Designing a minibinder against a Lactococcus petauri ArsC/Spx/MgsR family protein

Target sequence: MIKIYYRRQCHSSKQAIQWLKKHEIPFELITINKLPKEELLRLLPLTDRGFNTFLRRPGKDGGDIQFLTTKLMGLKYNDAVEFLHKTPQLLKTPLIVEEDKFFIGYNNEEIRQFIPSVQRQRKLW

Starting binder: NEEEEAESERERYRREFRELRKLLYEIARNNGDFTAREIMIIMYLFFIMEEAMIERLERKKEEQ

Structure prediction before any mutation:
């Protein structure tokens, strides 16, 4: 079962949800503030960019995001994961997960990795 | 054949670095002494080394 961790005011989240609905792919919709700590712990080793895969970039006026990210980076690992879990505004959305396949944001080519193999196997998927 | 061997070698490097990243997070989880910043420094080193090894493999493939 695909899970989408999303934010209401996120255009990329809407695009991902609409794409999955259009292709009749079943998914569970979960608000980002309900992302389990265990999911973070499971996903972090699966990326080659570590925390950066999951963290929102500070904007031009990114004071709070920049301050919170700087604080997170100074914490010991277990405390950093706990802090990120308790501070979901730091997380990019959508986070789209099925077992060990995951992708963050909306990209037409990357999201195709969730098309079932029985329909068609493609290199981009 | 040579093409299959090259792809197998690339896959071996990718697998070895995935295992290194897994080990890093196991150590960080159990030891408790490393900061998130320190983990990210090591992750950056792994990224640079992995890309360099793959690039070296691709250069040898082109020279053949």
């Amino acid at each position: 079962m695909i899970k989408i961790y999303y934010r209401r005011q996120c255009h990329s989240s809407k695009q991902a949800i609409q794409w999955l609905k259009k292709h009749e792919i079943p998914f569970e919709l979960i608000t980002i503030n309900k992302l389990p700590k265990e999911e973070l712990l499971r996903l972090l080793p699966l990326t080659d960019r570590g925390f950066n895969t999951f963290l929102r970039r500070p904007g031009k006026d990114g004071g709070d995001i920049q301050f919170l990210t700087t604080k997170l980076m100074g914490l010991k690992y277990n405390d950093a994961v706990e802090f990120l879990h308790k501070t979901p505004q730091l997380l990019k959305t959508p986070l789209i997960v099925e077992e060990d396949k995951f992708f963050i944001g909306y990209n037409n080519e990357e999201i195709r990795q969730f098309i079932p193999s029985v329909q068609r196997q493609r290199k981009l998927w | 054949n040579e093409e299959e061997e090259a792809e197998s070698e690339r896959e071996r490097y990718r697998r070895e670095f995935r295992e290194l990243r897994k080990l890093l997070y196991e150590i960080a989880r159990n030891n408790g002494d490393f900061t998130a910043r320190e983990i990210m420094i090591i992750m950056y080193l792994f990224f640079i080394m992995e890309e360099a090894m793959i690039e070296r493999l691709e250069r040898k493939k082109e020279e053949q």

All structures and binding effects here are computed predictions that only experiments could confirm.

1. Y25L/A28H/R29L changes three binder residues in helix 1, all lying against target Tyr77, with Arg29 also hydrogen bonding to target Asn78. The mutant is predicted to be tolerated, and the starting design remains the parent. All three replacements still touch Tyr77. Leu29 loses the hydrogen bonds, which suggests they are dispensable.

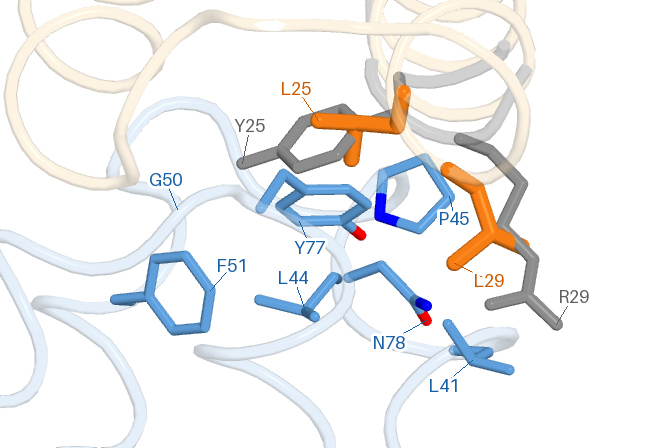
Y25L and R29L near target Leu41, Leu44, Pro45, Tyr77 and Asn78, with old side chains gray, new ones orange and target residues blue. Dashes in these pictures mark polar contacts in a single prediction; only those that persist from model to model count as bonds in the text.

2. R21Q/R29T/D33Q/A36L alters contacts with target Asp48 (Arg21) and Asn78 (Arg29), the loop's salt bridge to target Lys76 (Asp33), and a helix 2 position facing target Phe51, Leu72 and Met73 (Ala36). Predicted affinity decreases sharply. The salt bridge and Asn78 bonds disappear, while Leu36 reaches target Ala80. Lost polar contacts or crowding could be responsible.

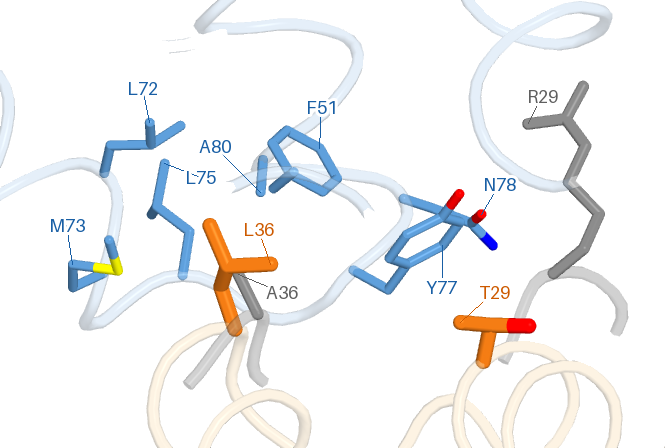
A36L and R29T near target Phe51, Leu72, Met73, Tyr77 and Ala80.

3. Y25N/F34L/I54R replaces Tyr25, which rests on target Leu44, Pro45 and Tyr77; loop residue Phe34, backbone-bonded to Tyr77; and Ile54, in helix 2 away from the interface. The mutant outperforms in silico and becomes the parent. Asn25 adds a hydrogen bond to Tyr77, Leu34 keeps its backbone bond, and binder Tyr44 gains one to target Asp48. These new bonds may help, though no substitution is tested alone.

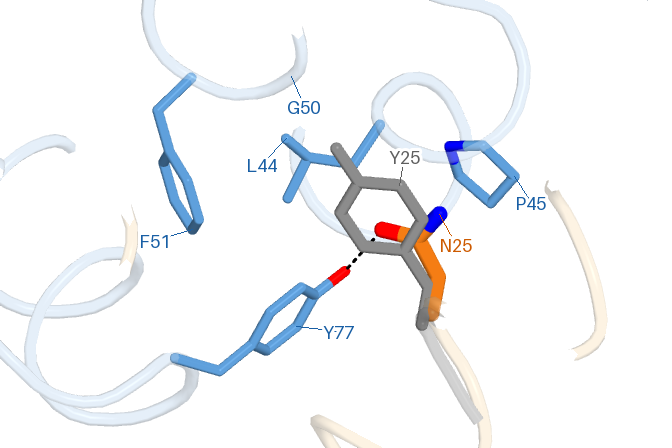
Y25N beside target Leu44, Pro45 and Tyr77.

4. K22A/R37E/I39M changes Lys22 in helix 1, which grazes target Pro45, and Arg37 and Ile39 in helix 2, which touch target Met73 and Tyr77 respectively. It is predicted to destabilize the complex strongly. The replacements keep those contacts, and although binder Tyr44 loses its backbone bond, the contacts hardly explain so large a drop.

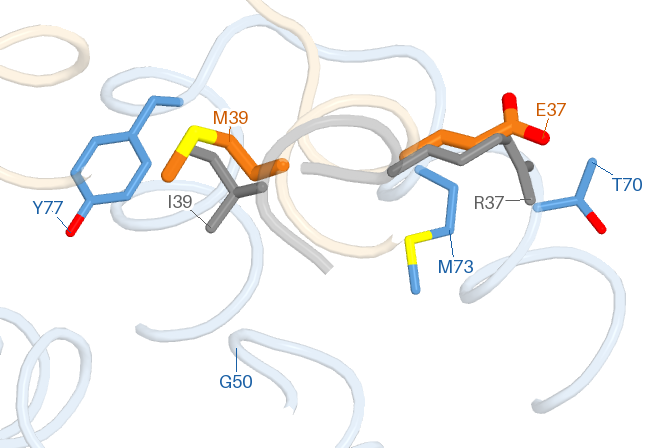
R37E and I39M near target Met73 and Tyr77.

5. R21E/R37H/M43I/F47W alters Arg21, which skims target Pro45 and Thr47, Arg37 on target Met73, and two later helix 2 residues: Met43 on target Pro45 and Arg49, and Phe47 on target Asp48. The mutant is predicted to be severely damaging. No reliable binding arrangement emerges, so the cause is uncertain.

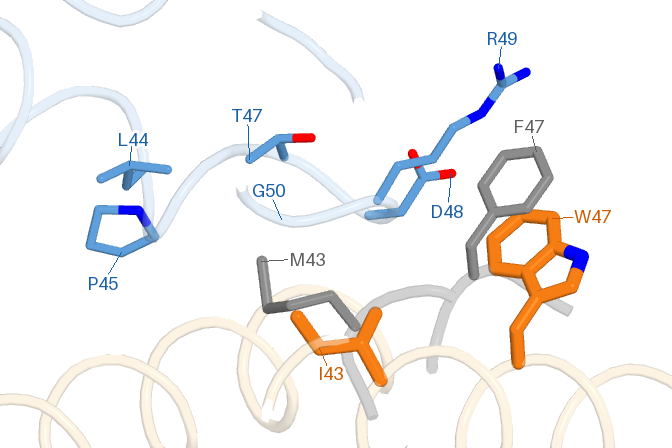
M43I and F47W near target Pro45, Asp48 and Arg49.

6. R21H/R29W/D33Y/M40Q changes Arg21 near target Pro45, Arg29 on target Leu41 and Tyr77, the salt-bridging Asp33, and Met40, which lies in helix 2 against target Arg49, Asn52 and Met73. It underperforms badly in silico and cannot be placed with confidence. Tyrosine cannot form a salt bridge with target Lys76, one possible cause.

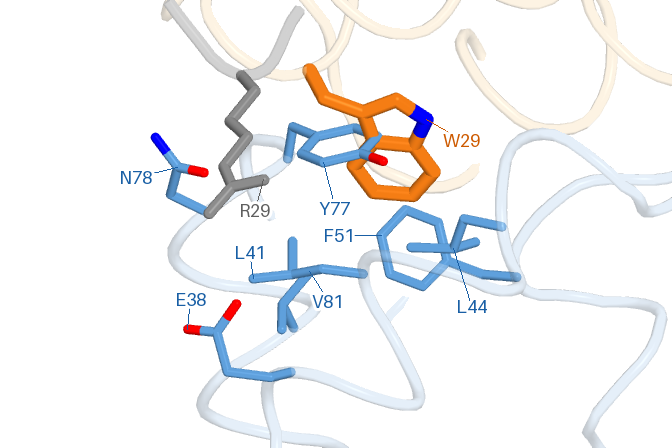
R29W, laid onto the parent's pose, near target Leu41, Tyr77 and Asn78.

7. R21W/L34I/A36L replaces the lightly engaged Arg21, Leu34 with its backbone bond to target Tyr77, and Ala36 against target Phe51 and Met73. Predicted affinity decreases steeply. Trp21 adds hydrogen bonds to target Leu44 and Thr47, and Leu36 reaches target Ala80, but Ile34 loses the backbone bond. Extra bulk or branching may displace the loop.

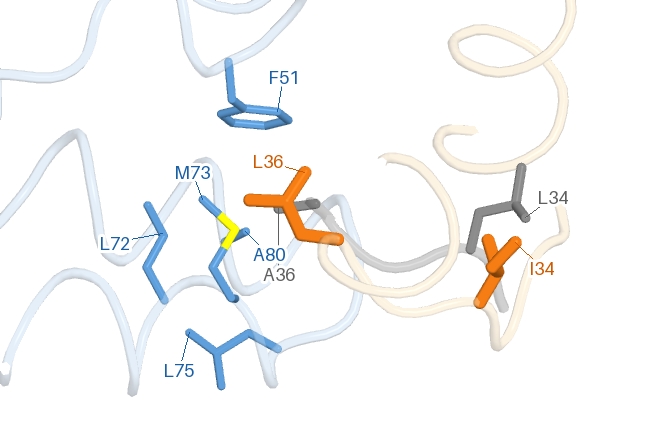
A36L and L34I, with target Phe51, Leu72, Met73, Leu75 and Ala80.

8. R29E/Y44T/I48E changes Arg29 on target Leu41 and Tyr77, Tyr44 in helix 2, hydrogen bonded to target Asp48 and Arg49, and Ile48, which has no lasting target contact. Predicted affinity is essentially unchanged, and the parent stays. Thr44 gives up the bonds, while Glu48 forms a salt bridge with target Arg49, perhaps compensating. Glu29 still touches Tyr77.

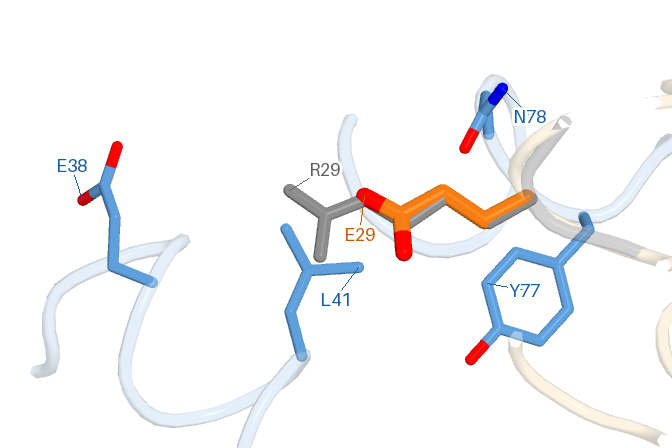
R29E near target Leu41, Tyr77 and Asn78.

9. A28D/L34Q/Y44V alters Ala28 and Leu34, both contacting target Tyr77, and Tyr44 at target Asp48 and Arg49. The mutant is predicted to be highly damaging, with no dependable pose. Pressing a charged aspartate against an aromatic ring may be costly.

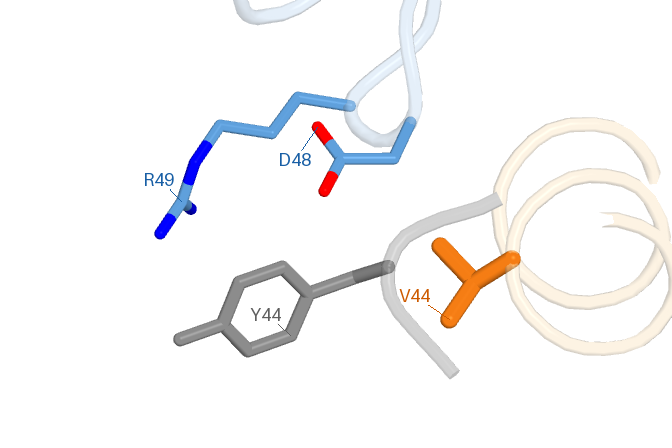
Y44V beside target Asp48 and Arg49.

10. A28P/R37I/M43G replaces helical residues touching target Tyr77 (Ala28), Met73 (Arg37), and Pro45 and Arg49 (Met43). Strong destabilization of the complex is predicted, and the binder's placement is unresolved. Proline and glycine both disfavor helices, so the fold itself may suffer.

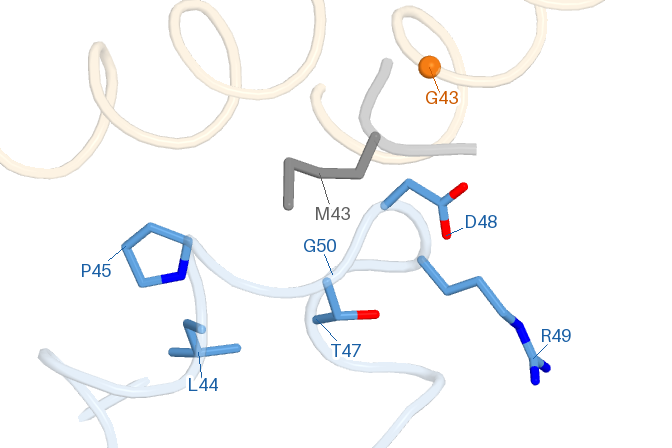
M43G near target Pro45, Asp48 and Arg49.

11. N25V/A28M/D33K/M43S changes Asn25 and Ala28 at target Tyr77, Asp33 at target Lys76, and Met43 at target Pro45 and Arg49. It underperforms by a wide margin in silico. Val25 cannot make asparagine's hydrogen bond, Met28 leaves the target, Lys33 forfeits the salt bridge, and Ser43 only brushes target Thr47. The losses probably accumulate.

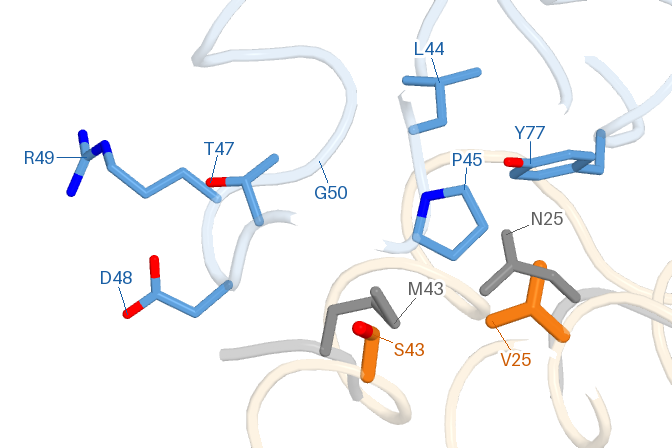
N25V and M43S near target Pro45, Thr47, Arg49 and Tyr77.

12. K22L/R29D/Y44F replaces Lys22 near target Pro45, Arg29 on target Leu41 and Tyr77, and Tyr44, bonded to target Asp48 and Arg49. Predicted affinity decreases greatly. Leu22 rests on Pro45, Asp29 leaves Leu41 but adds a bond to target Asn78, and Phe44 loses its hydrogen bonds. Mutant 8 absorbs similar losses, so the explanation is unclear, although it also gains a salt bridge.

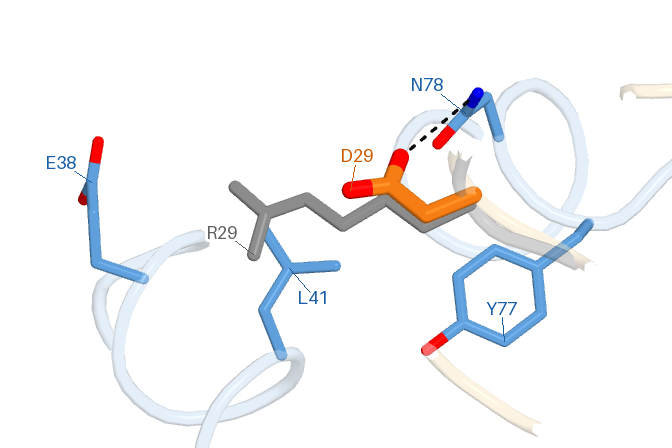
R29D near target Leu41, Tyr77 and Asn78.

13. I39V/M40A/Y44T/F47H shrinks four helix 2 residues: Ile39 on target Tyr77, Met40 on target Arg49, Asn52 and Met73, Tyr44 at target Asp48 and Arg49, and Phe47 on Asp48. The combination is predicted to be advantageous and becomes the parent. Val39 and His47 keep their contacts, Ala40 and Thr44 touch only lightly, and binder Met43 now reaches target Gly50. Less bulk may let the helix settle against this target loop.

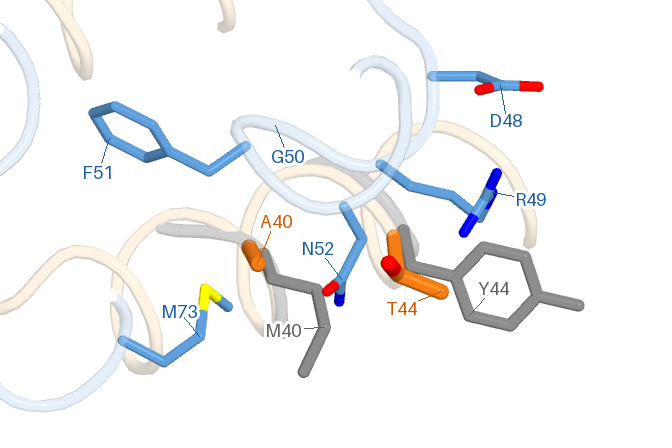
M40A and Y44T near target Asp48, Arg49, Asn52 and Met73.

14. K22R/A28L/D33E changes Lys22 near target Pro45, Ala28 on target Tyr77, and Asp33, paired with target Lys76. The mutant is predicted to destabilize the complex substantially. All three contacts persist, including the salt bridge, so they leave the result unexplained. Keeping the charge at position 33 does not guarantee a good prediction.

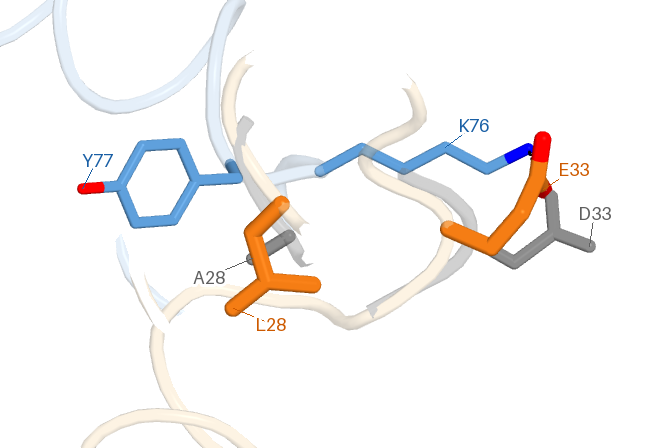
A28L and D33E beside target Lys76 and Tyr77.

15. E11K/L34A/A36R/T44K alters Glu11, in helix 1 outside the interface, Leu34 at target Tyr77, Ala36 on target Phe51 and Met73, and Thr44, which skims target Asp48 and Arg49. It is predicted to be very damaging and yields no trustworthy pose. A long, charged arginine probably fits poorly in the nonpolar site around position 36.

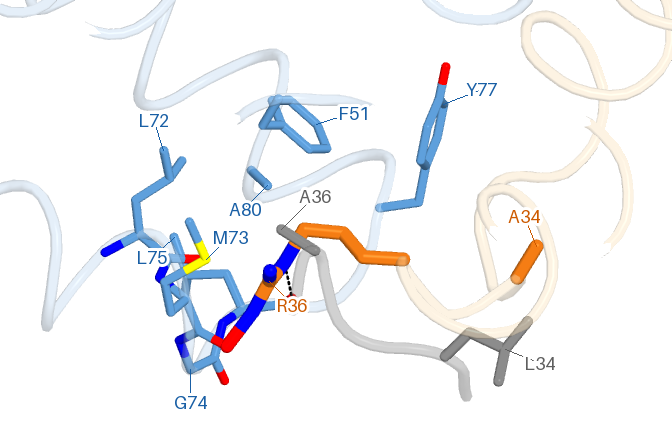
A36R and L34A near target Phe51, Leu72, Met73 and Tyr77.

16. A28V/R29Q/A36V replaces Ala28 and Arg29 on target Tyr77, and Ala36 on target Phe51 and Met73. Predicted affinity decreases, though less drastically. Gln29 adds hydrogen bonds to target Leu41 and Tyr77, and Val36 reaches target Leu72, but binder Met43 and His47 lose contacts with target Pro45, Gly50 and Asp48. Even valine may be large enough to tilt helix 2.

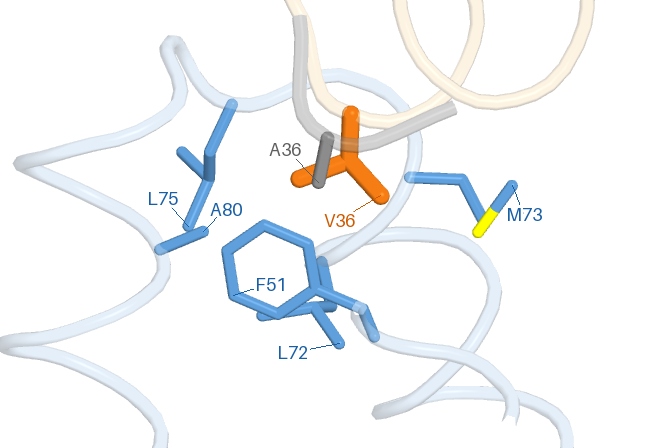
A36V among target Phe51, Leu72, Met73 and Leu75.

17. R14K/L34E/A36L/T44V changes Arg14, in helix 1 away from the target, Leu34 at target Tyr77, Ala36 on target Phe51 and Met73, and Thr44 near target Arg49. The mutant underperforms heavily in silico. Glu34 keeps the backbone bond and Leu36 reaches target Leu72 and Ala80, but Val44 disengages and binder Met43 leaves target Arg49 and Gly50. Bulk at position 36 again seems to cost contacts farther along the helix.

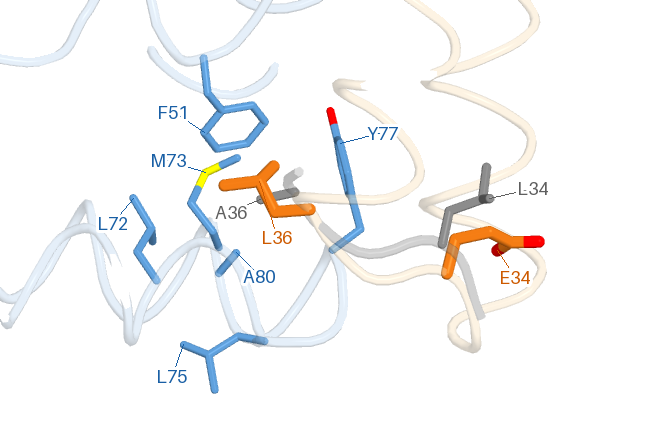
A36L and L34E near target Phe51, Leu72, Tyr77 and Ala80.

18. R14V/A28R/R29S/A36L replaces the noncontacting Arg14, Ala28 and Arg29 on target Tyr77, and Ala36 on target Phe51 and Met73. A large decrease in affinity is predicted, with no confident placement. Crowding at position 36 would fit the earlier mutants, but is not isolated here.

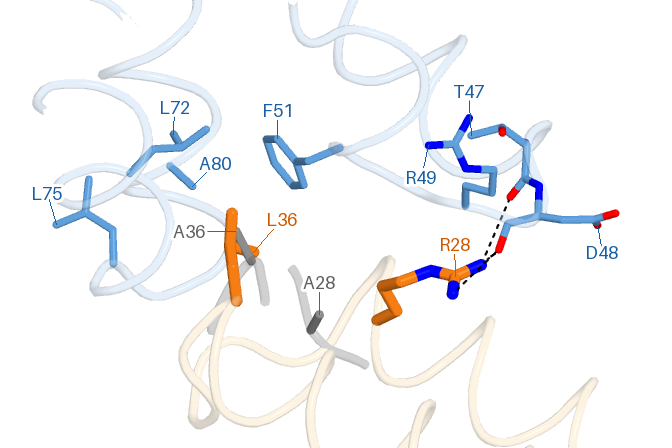
A36L and A28R, with target Phe51, Leu72, Leu75 and Ala80.

The best design is mutant 13, which carries Y25N/F34L/I39V/M40A/Y44T/F47H/I54R and outperforms the start in silico with a confidently modelled interface.

Final binder: NEEEEAESERERYRREFRELRKLLNEIARNNGDLTAREVAIIMTLFHIMEEAMRERLERKKEEQ

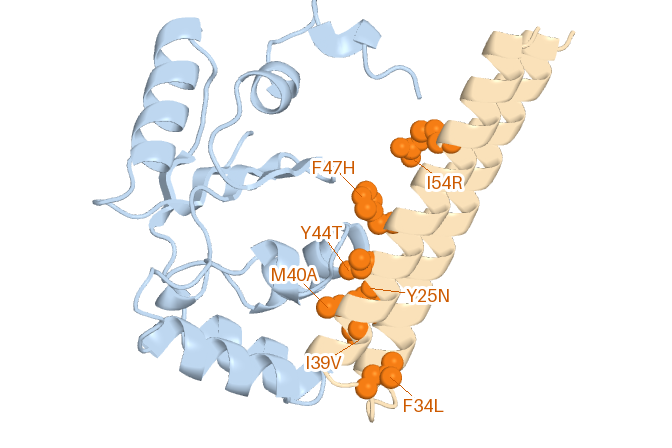
The final complex, with the target pale blue, the binder pale orange and side chains differing from the start as orange spheres.

The predictions favor a binder that surrounds target Tyr77 with a hydrogen-bonding Asn25, a small Ala28, a compact nonpolar Val39, and Arg29, although leucine or glutamate at 29 can be tolerated. Binder residues 34, 36 and 37 make backbone bonds to target Tyr77, Leu75 and Met73, while Asp33 pairs with target Lys76. Along helix 2, the predictions favor alanine at 36, smaller side chains at 40 and 44, a flexible Met43 across target Pro45, Arg49 and Gly50, and His47 against target Asp48.

They disfavor enlarging Ala36, replacing Asp33, Arg37 or Met43, and putting proline or glycine in the helices. Because every mutant combines substitutions, these preferences are inferences. Additional contacts alone do not ensure higher predicted affinity, and fitting closely with modest side chains appears to matter more.